Editing a minibinder against a HAD family phosphatase

The target is a HAD family phosphatase from Pseudomonadota.

Target sequence: MLSLSRPRAVIFDMDGLLLDSERVALRFFEQASRELGTPWSAEVGLSLVGLNSKDANLLILKAFGEDFPLEAHRQRFGELYEAAIVAGDIPLKPYVRELLDYLVAADIPRGVATSTRRTRAEAKLARVHLLPYFGALTCGDEVVRGKPAPDIYELAARRIGVEPRDCLALEDSNAGVRAAVSASMPVVMVPDLLRPEADIRRYGVPVVDSLKDVLIALM

Starting binder sequence: EEEEELRREIAELILEISESDDRSGSGGEDDEEFYSEQVKRFLKLEKILDSAGEDEELHKFRRLFFKVVRKNRGLRQEFLKFWNKA

Predicted structure:
């Protein structure tokens, strides 16, 4: 039973919150392994979620051996993922359009704060017809420090013209929630593949199952 | 022809729920039944527009409906009952 003060703006994470892109990525990691004839497991795939490239590579090598062709695997994954973006094959998360339409009807400005670089973020949002909903995009290549540092949420608030404390961030990831908290921005976590870690609960951050719960709370 | 009928049904629904603001005052079970029917009509028309690929019309319809929901507590409460059940 989520209770929210009415925000002056809502700042959305993209991957795992607007777009069901993490499950798509897991399928393509597995497919890249099948095509290259390398070992793979769903358990290892899930363990990579939320890791940077360096830590992901170390985990893959630990799991499958130092002979694992990291560069070839990443290249093939990238090709599959890019083709899915071009084809518009990355599904929306549930209730995204309903929530966005409500925010438009309520005259609450919307922005995006994503770790994805701008060109890719624009392409993803355009292909699923979400780009016009957002007055400002703030992307990973536009900040020096990525999530969990607050930089991206601080910049997003500046671009939308609303103080961080008067915004509401919507996030699926532990790092994203920490970034919003560090920016003094109220945040609701809508977990995707990873569960909330202990510090998320201690911050008093609401955790809900879907954007439906957020929409209900804002009505 | 089917598009004309669909647009007429949408316009009628929006008009009826907008006029229902003037009916608020009793707040009884009859009001709940009326709003429940309007929510059912909204959900049906939303699904038809979605299935027909009428994305721009769907978003316009949804926005108009939500503007009334924000102003009409009775309609809002009935809408939320349907969403909580789903």
């Amino acid at each position: 039973m989520l209770s929210l003060s009415r925000p002056r703006a809502v700042i959305f994470d993209m991957d795992g919150l607007l777009l069901d892109s993490e499950r798509v990525a897991l399928r393509f990691f597995e497919q890249a392994s099948r095509e290259l004839g390398t070992p793979w497991s769903a358990e290892v795939g899930l363990s990579l979620v939320g890791l940077n490239s360096k830590d992901a590579n170390l985990l893959i090598l630990k799991a499958f051996g130092e002979d694992f062709p990291l560069e070839a695997h990443r290249q093939r994954f990238g090709e599959l993922y890019e083709a899915a973006i071009v084809a518009g094959d990355i599904p929306l998360k549930p209730y995204v359009r309903e929530l966005l339409d409500y925010l438009v009807a309520a005259d609450i400005p919307r922005g995006v704060a994503t770790s994805t670089r701008r060109t890719r973020a624009e392409a993803k949002l355009a292909r699923v017809h979400l780009l016009p909903y957002f007055g400002a995009l703030t992307c990973g290549d536009e900040v020096v420090r990525g999530k969990p540092a607050p930089d991206i949420y601080e910049l997003a608030a500046r671009r939308i013209g609303v103080e961080p404390r008067d915004c509401l961030a919507l996030e699926d990831s532990n790092a994203g929630v920490r970034a919003a908290v560090s920016a003094s921005m109220p945040v609701v976590m809508v977990p995707d593949l990873l569960r909330p870690e202990a510090d998320i609960r201690r911050y008093g951050v609401p955790v809900v199952d879907s954007l439906k719960d957020v929409l209900i709370a804002l009505m | 022809e089917e598009e004309e009928e669909l647009r007429r049904e949408i316009a009628e629904l929006i008009l009826e729920i907008s006029e229902s603001d003037d009916r608020s005052g009793s707040g009884g079970e009859d009001d709940e039944e009326f709003y429940s029917e309007q929510v059912k009509r909204f959900l049906k028309l939303e699904k038809i527009l979605d299935s027909a690929g009428e994305d721009e019309e769907l978003h316009k319809f949804r926005r108009l409906f939500f503007k009334v929901v924000r102003k009409n507590r009775g309609l809002r409460q009935e809408f939320l009952k349907f969403w909580n059940k789903a």

Every structure and every effect on binding described here is computed, not measured.

1. In the starting binder, our first baseline, E46 on helix 2 sits near the target's like-charged E98, while R63 on helix 3 touches target V104 and forms a salt bridge with D101. Would E46D/R63H be worth keeping? No, predicted binding declines sharply. The variant has no reliable bound structure, so there are no new contacts to inspect and the blame cannot be divided between the edits. Both are dropped.

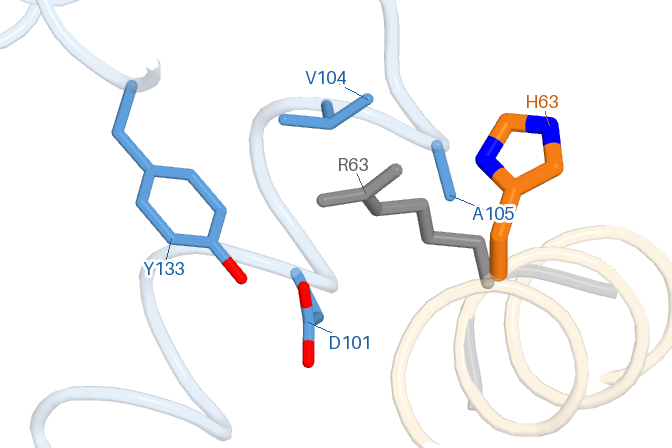
R63H overlaid on the baseline's pose, with the old side chain in gray, the new one in orange, and target D101, V104, A105 and Y133 in blue. Throughout, dashed lines are the polar contacts of just the one model drawn; the text follows the consensus of the predictions, so the two can differ.

2. Along binder helix 3, H59 rests against target R97 and D101 and hydrogen-bonds to D101 and Y133. Binder R62 forms salt bridges with target E98 and D101, and binder V69 touches target M219. Is binding increased, decreased or unchanged by H59Y/R62V/V69I? Greatly decreased, the prediction says, and no convincing complex emerges. Losing arginine's pairing with the acids or crowding in a tyrosine could be responsible, but this variant cannot separate the causes. The baseline stays.

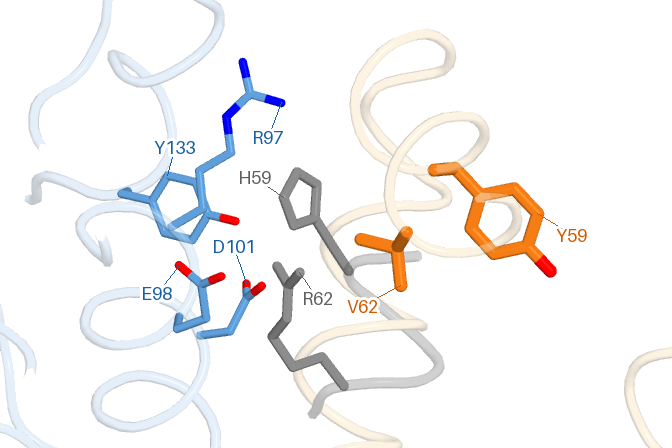
R62V and H59Y overlaid on the baseline's pose, beside target R97, E98, D101 and Y133.

3. H59S shrinks the binder histidine that lies against target R97 and bonds to D101 and Y133. Does it make the binder less effective? No, it is predicted to be far more effective. Serine keeps the hydrogen bonds to target D101 and Y133 while shedding the ring's packing against R97 and D101. A small hydroxyl probably satisfies these polar partners with less crowding. This variant becomes the baseline.

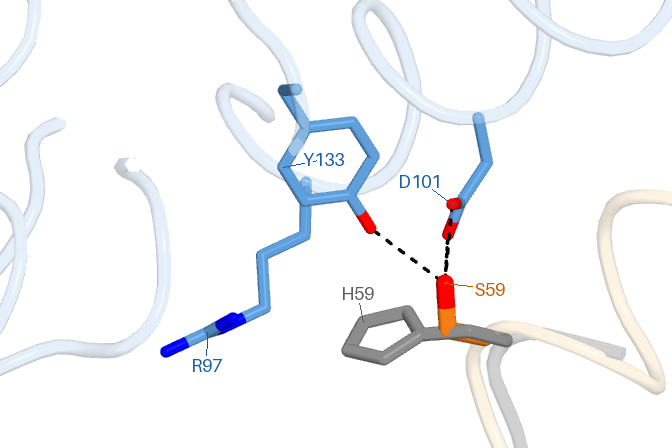
H59S with target R97, D101 and Y133.

4. Binder R62 pairs with target E98 and D101, and F66, a helical turn along, lies against target D101, Y102 and M219. On binder helix 4, N84 only grazes target K212 and I216. Would R62Q/F66L/N84T lose grip on the target? Yes, its modelled grip loosens drastically, leaving no dependable bound arrangement. Removing a positive charge and an aromatic ring together plausibly undermines helix 3's hold, though no edit is tested alone here. None is kept.

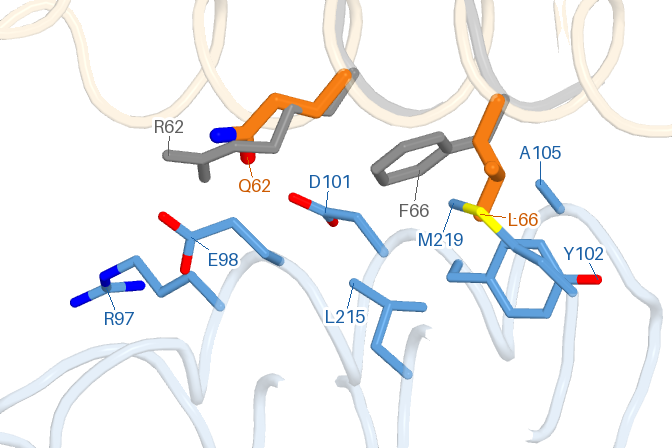
F66L and R62Q overlaid on the baseline's pose, near target residues including E98, D101, Y102 and M219.

5. R63E reverses the charge of the binder arginine that touches target V104 and pairs with D101. Would this variant bind better or worse than the baseline? Far worse, by prediction, and it cannot be placed on the target with any certainty. The likely trouble is that glutamate brings a negative charge up against target D101, turning attraction into repulsion. The edit is discarded.

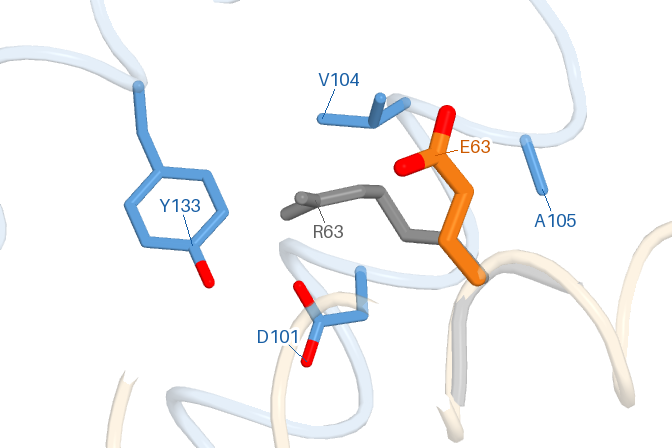
R63E overlaid on the baseline's pose, with target D101, V104, A105 and Y133.

6. Near the binder's C-terminus, N84 brushes target K212 and I216, and A86, just beyond helix 4, brushes K212. Does N84R/A86R hurt binding? No, it is predicted to help. Binder R84 settles against target I216 and makes a backbone hydrogen bond with K212, while binder R86 lightly reaches target Y95, E98 and K212. The hydrogen bonding between binder W83 and target K212 also rearranges. Longer side chains may extend the interface, and positive charge may suit target E98, but the credit belongs to the pair. Both edits join the baseline.

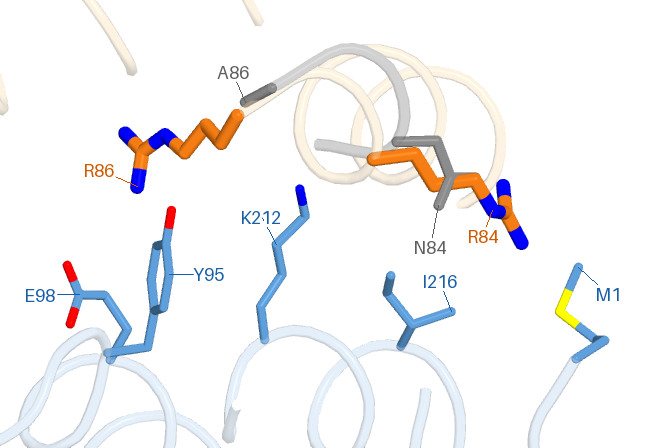
N84R and A86R with target M1, Y95, E98, K212 and I216.

7. Binder F66 lays its ring against target D101, Y102 and M219. If F66N were adopted, would it be worth keeping? No, computed binding falls steeply, and no trustworthy complex is found. Asparagine is smaller and polar, so it probably cannot cover the largely hydrophobic surface of target Y102 and M219 as phenylalanine does. The binder keeps F66.

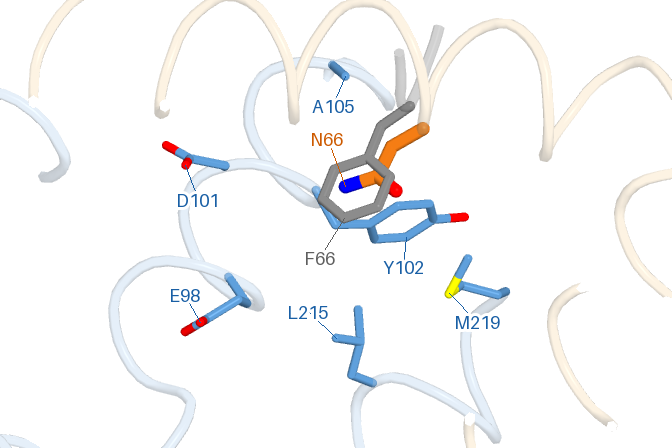
F66N with target E98, D101, Y102, A105, L215 and M219.

8. R62K preserves the positive charge of the binder residue that bridges target E98 and D101. Does binding rise, fall or hold steady? It is predicted to fall a long way. Lysine still touches both acids but forms a salt bridge only with E98, and the bond between binder W83 and target K212 returns to its earlier arrangement. Arginine's broad guanidinium group can span neighboring carboxylates more readily than lysine's compact amine, so geometry seems to matter as well as charge. R62 stays.

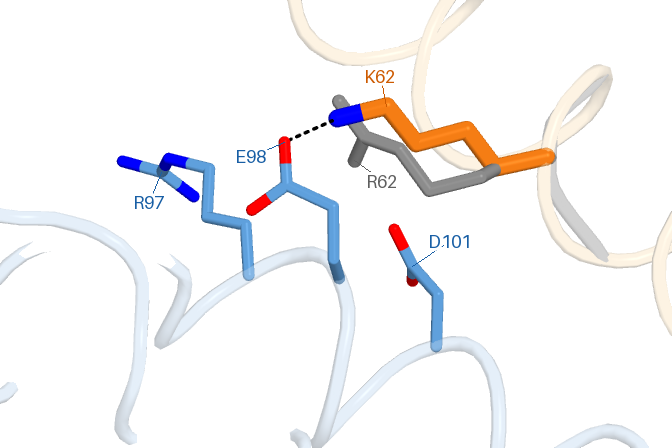
R62K with target R97, E98 and D101.

9. Binder D55, early in helix 3, has no lasting target contact. Binder R63 touches target V104, pairs with D101 and, in this baseline, hydrogen-bonds to Y133. On helix 4, binder W83 spreads across target Y95, E98, K212, L215 and I216. Does D55I/R63I/W83L render the binder less effective? No, it is modelled as more effective. Binder I55 now meets target H129, and binder I63 lies against target D101, V104 and A105. Binder L83 nestles against target L215, I216 and M219, with a backbone hydrogen bond to K212. Elsewhere, binder R86 gains a hydrogen bond to target Y95, R84 loses its bond to target K212, and V69 eases off target M219. Better hydrophobic fit may outweigh the lost polar contacts, though each edit's share is unknown. All three are carried forward.

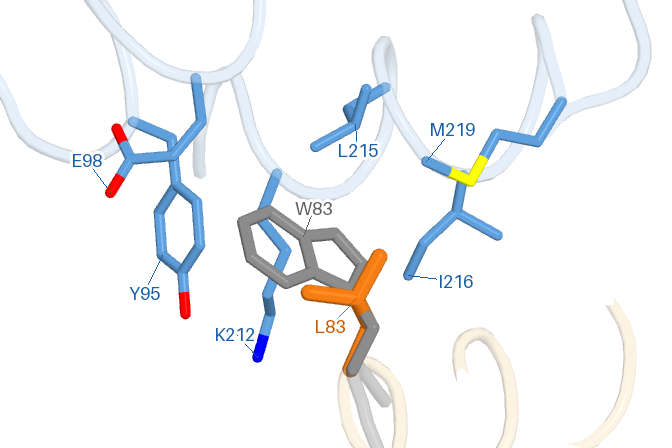
W83L with target Y95, E98, K212, L215, I216 and M219.

10. Binder E32, on helix 2, makes no consistent contact with the target. Would the E32H variant lose grip? No, its predicted grip stays about the same. Histidine does not engage the target either, which probably explains the result. The hydrogen bond from binder R86 to target Y95 disappears at no evident cost. The baseline is retained.

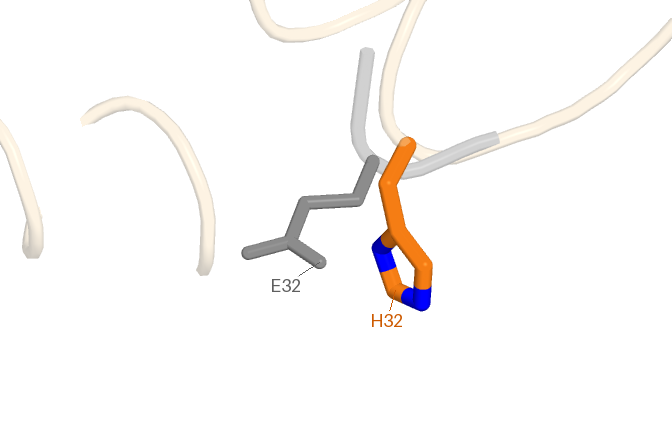
E32H, with no target residue near enough to draw.

11. On binder helix 4, R76 leans on target M219, and L83 covers target L215, I216 and M219. Would R76E/L83G bind better or worse than the baseline? It is expected to bind worse. Binder G83 keeps the backbone hydrogen bond to target K212 but none of leucine's packing, and E76 hardly reaches target M219. Binder R84 and R86 also lose hold of target I216 and Y95, respectively. Uncovering the hydrophobic patch is a likely cause, and glycine may weaken the helix too, but the edits are not separated. Neither is kept.

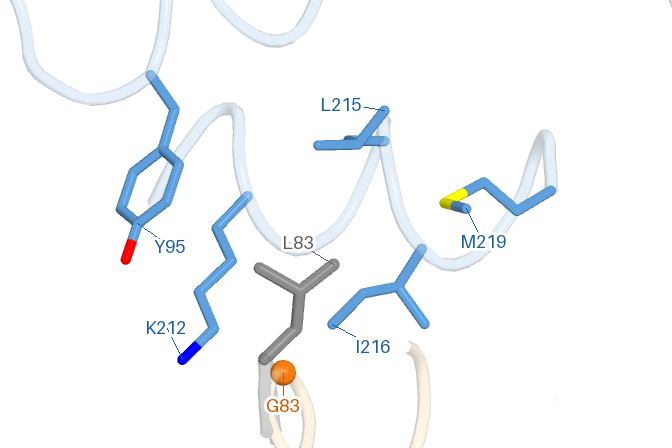
L83G with target Y95, K212, L215, I216 and M219.

12. R62Y puts an aromatic ring in place of the binder arginine paired with target E98 and D101. Does it hurt binding? Yes, it hurts in the prediction. Tyrosine touches both acids but cannot form salt bridges. Binder F66 gains contact with target L215, while binder R86 loses its bond to target Y95. Filling the space is apparently no substitute for arginine's pairing with both acids, and the edit is dropped.

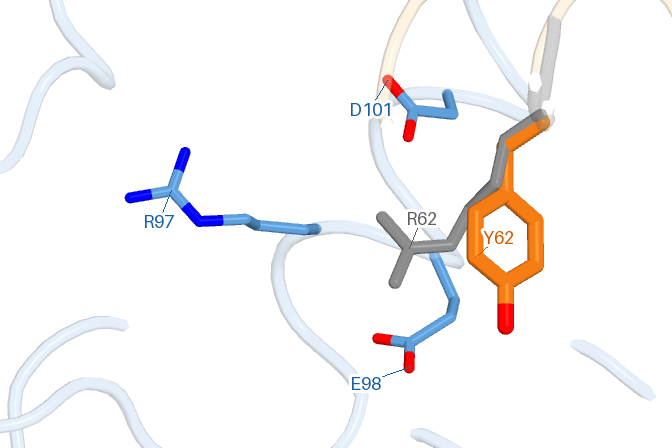
R62Y with target R97, E98 and D101.

13. Binder L43 sits on helix 2 with no regular partner on the target. Would L43F be worth adopting? Not especially; predicted binding barely changes. Phenylalanine finds no partner either. Binder L83 slips off target M219 and binder R86 loses its bond to target Y95, suggesting that the interface tolerates these small shifts. The baseline stands.

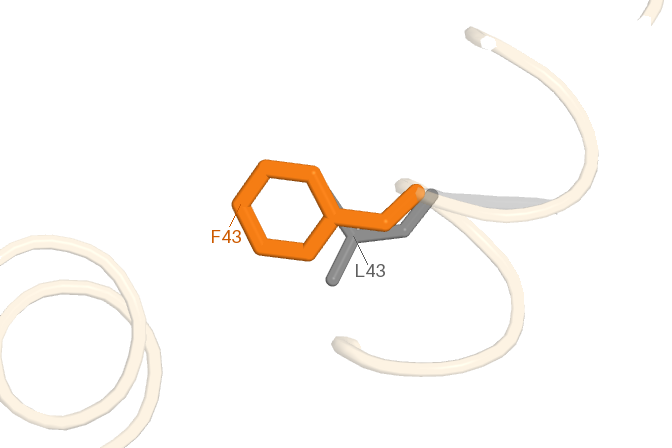
L43F, with no target residue close enough to show.

14. Binder V69, on helix 3, now only skims target M219. Does V69A increase binding, decrease it or leave it unchanged? Computed binding is essentially unchanged. Alanine makes no persistent target contact, and the links from binder L83 to target M219 and from binder R86 to target Y95 drop away again. Valine was probably contributing little, but trimming it gains nothing, so V69 remains.

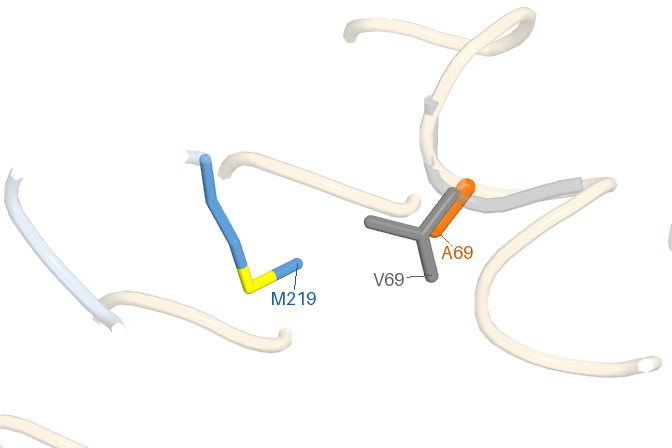
V69A with target M219.

15. Binder L80, on helix 4, rests on target I216 and M219. Does L80V make the binder less effective? No, it is predicted to be about equally effective. The shorter valine only brushes those residues, and binder R86 loses its bond to target Y95. Neighboring side chains may cover enough of the patch to make up for it. The edit is not carried forward.

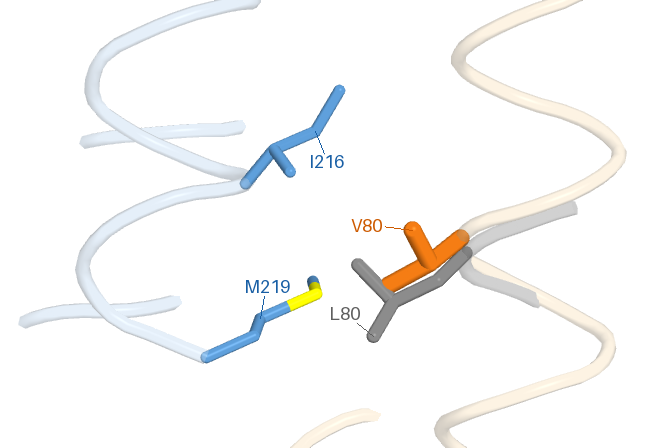
L80V with target I216 and M219.

16. Binder L49, on helix 2, has no sustained target contact, whereas L80 touches target I216 and M219. Would L49G/L80V lose grip? Yes, its modelled grip loosens. Binder G49 stays clear of the target, V80 rests on target M219, R84 picks up target M1, and R86 lets go of target Y95. These contacts do not readily explain the decline. Since L80V alone changes little, suspicion falls on L49G or the combination, perhaps because glycine destabilizes the binder's own fold. Both edits are dropped.

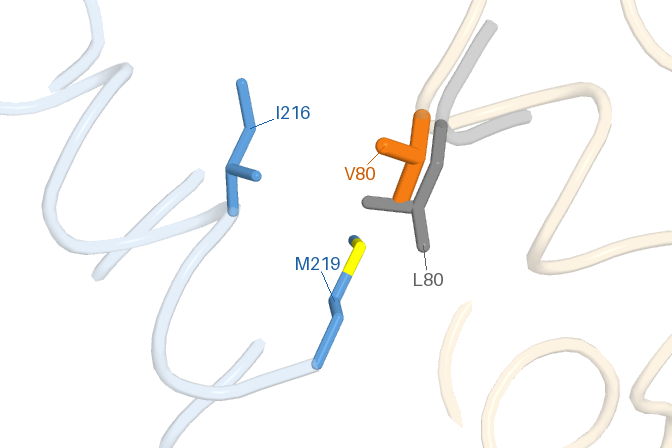
L80V in the L49G/L80V variant, with target I216 and M219.

17. Binder F79, on helix 4, sets its ring against target M219. Would F79Y bind better or worse than the baseline? Neither; the prediction is about the same. Tyrosine keeps that contact, while binder R86 trades its bond to target Y95 for a backbone hydrogen bond with target K212. The shared ring probably does the work, with the hydroxyl adding little. The baseline is unchanged.

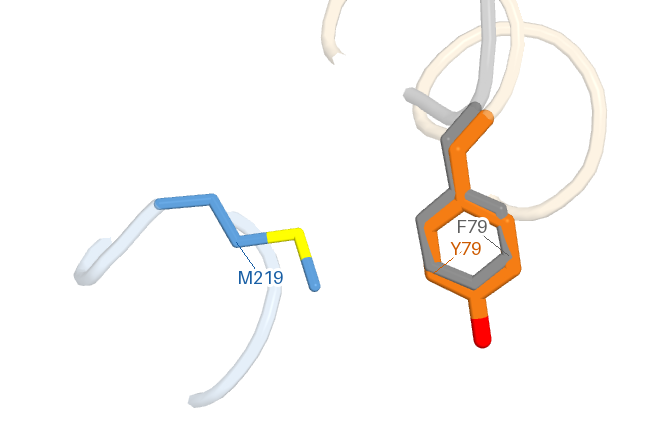
F79Y with target M219.

The best design overall is variant 9, which carries D55I/H59S/R63I/W83L/N84R/A86R relative to the start. It is predicted to bind far better than the starting binder, and its interface is modelled with confidence.

Final binder sequence: EEEEELRREIAELILEISESDDRSGSGGEDDEEFYSEQVKRFLKLEKILDSAGEIEELSKFRILFFKVVRKNRGLRQEFLKFLRKR

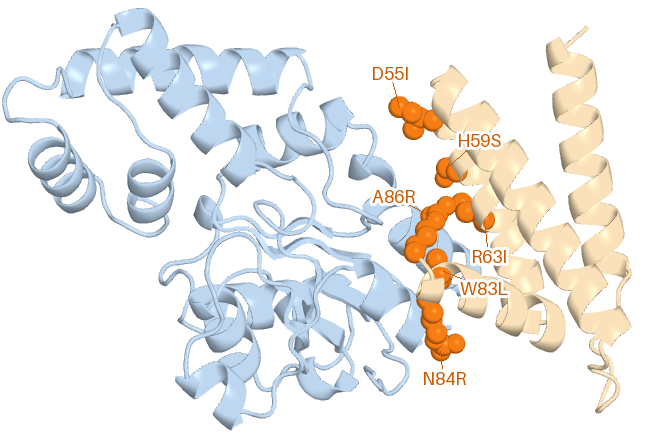
The whole final complex, with the target in pale blue, the binder in pale orange, and side chains that differ from the start as orange spheres.

The predictions favor a binder that holds this target with helices 3 and 4. On helix 3, the clearest preferences come from single edits: a small hydrogen-bonding serine at 59 for target D101 and Y133, arginine at 62 to bridge target E98 and D101, and a large hydrophobic ring at 66 over target Y102 and M219.

On helix 4, they favor covering target L215, I216 and M219 with nonpolar side chains. Binder position 79 accepts phenylalanine or tyrosine, and 80 accepts leucine or valine. Leucine at 83 is favored as part of a set with isoleucines at 55, facing target H129, and 63, facing target V104 and A105. Arginines at binder positions 84 and 86 are favored as a pair, although the bond to target Y95 appears dispensable.

The predictions argue against a negative charge at binder position 63, a small polar residue at 66, and replacing R62, even with lysine. They also suggest avoiding glycine in place of the helical leucines at 49 and 83, though that evidence comes from paired edits.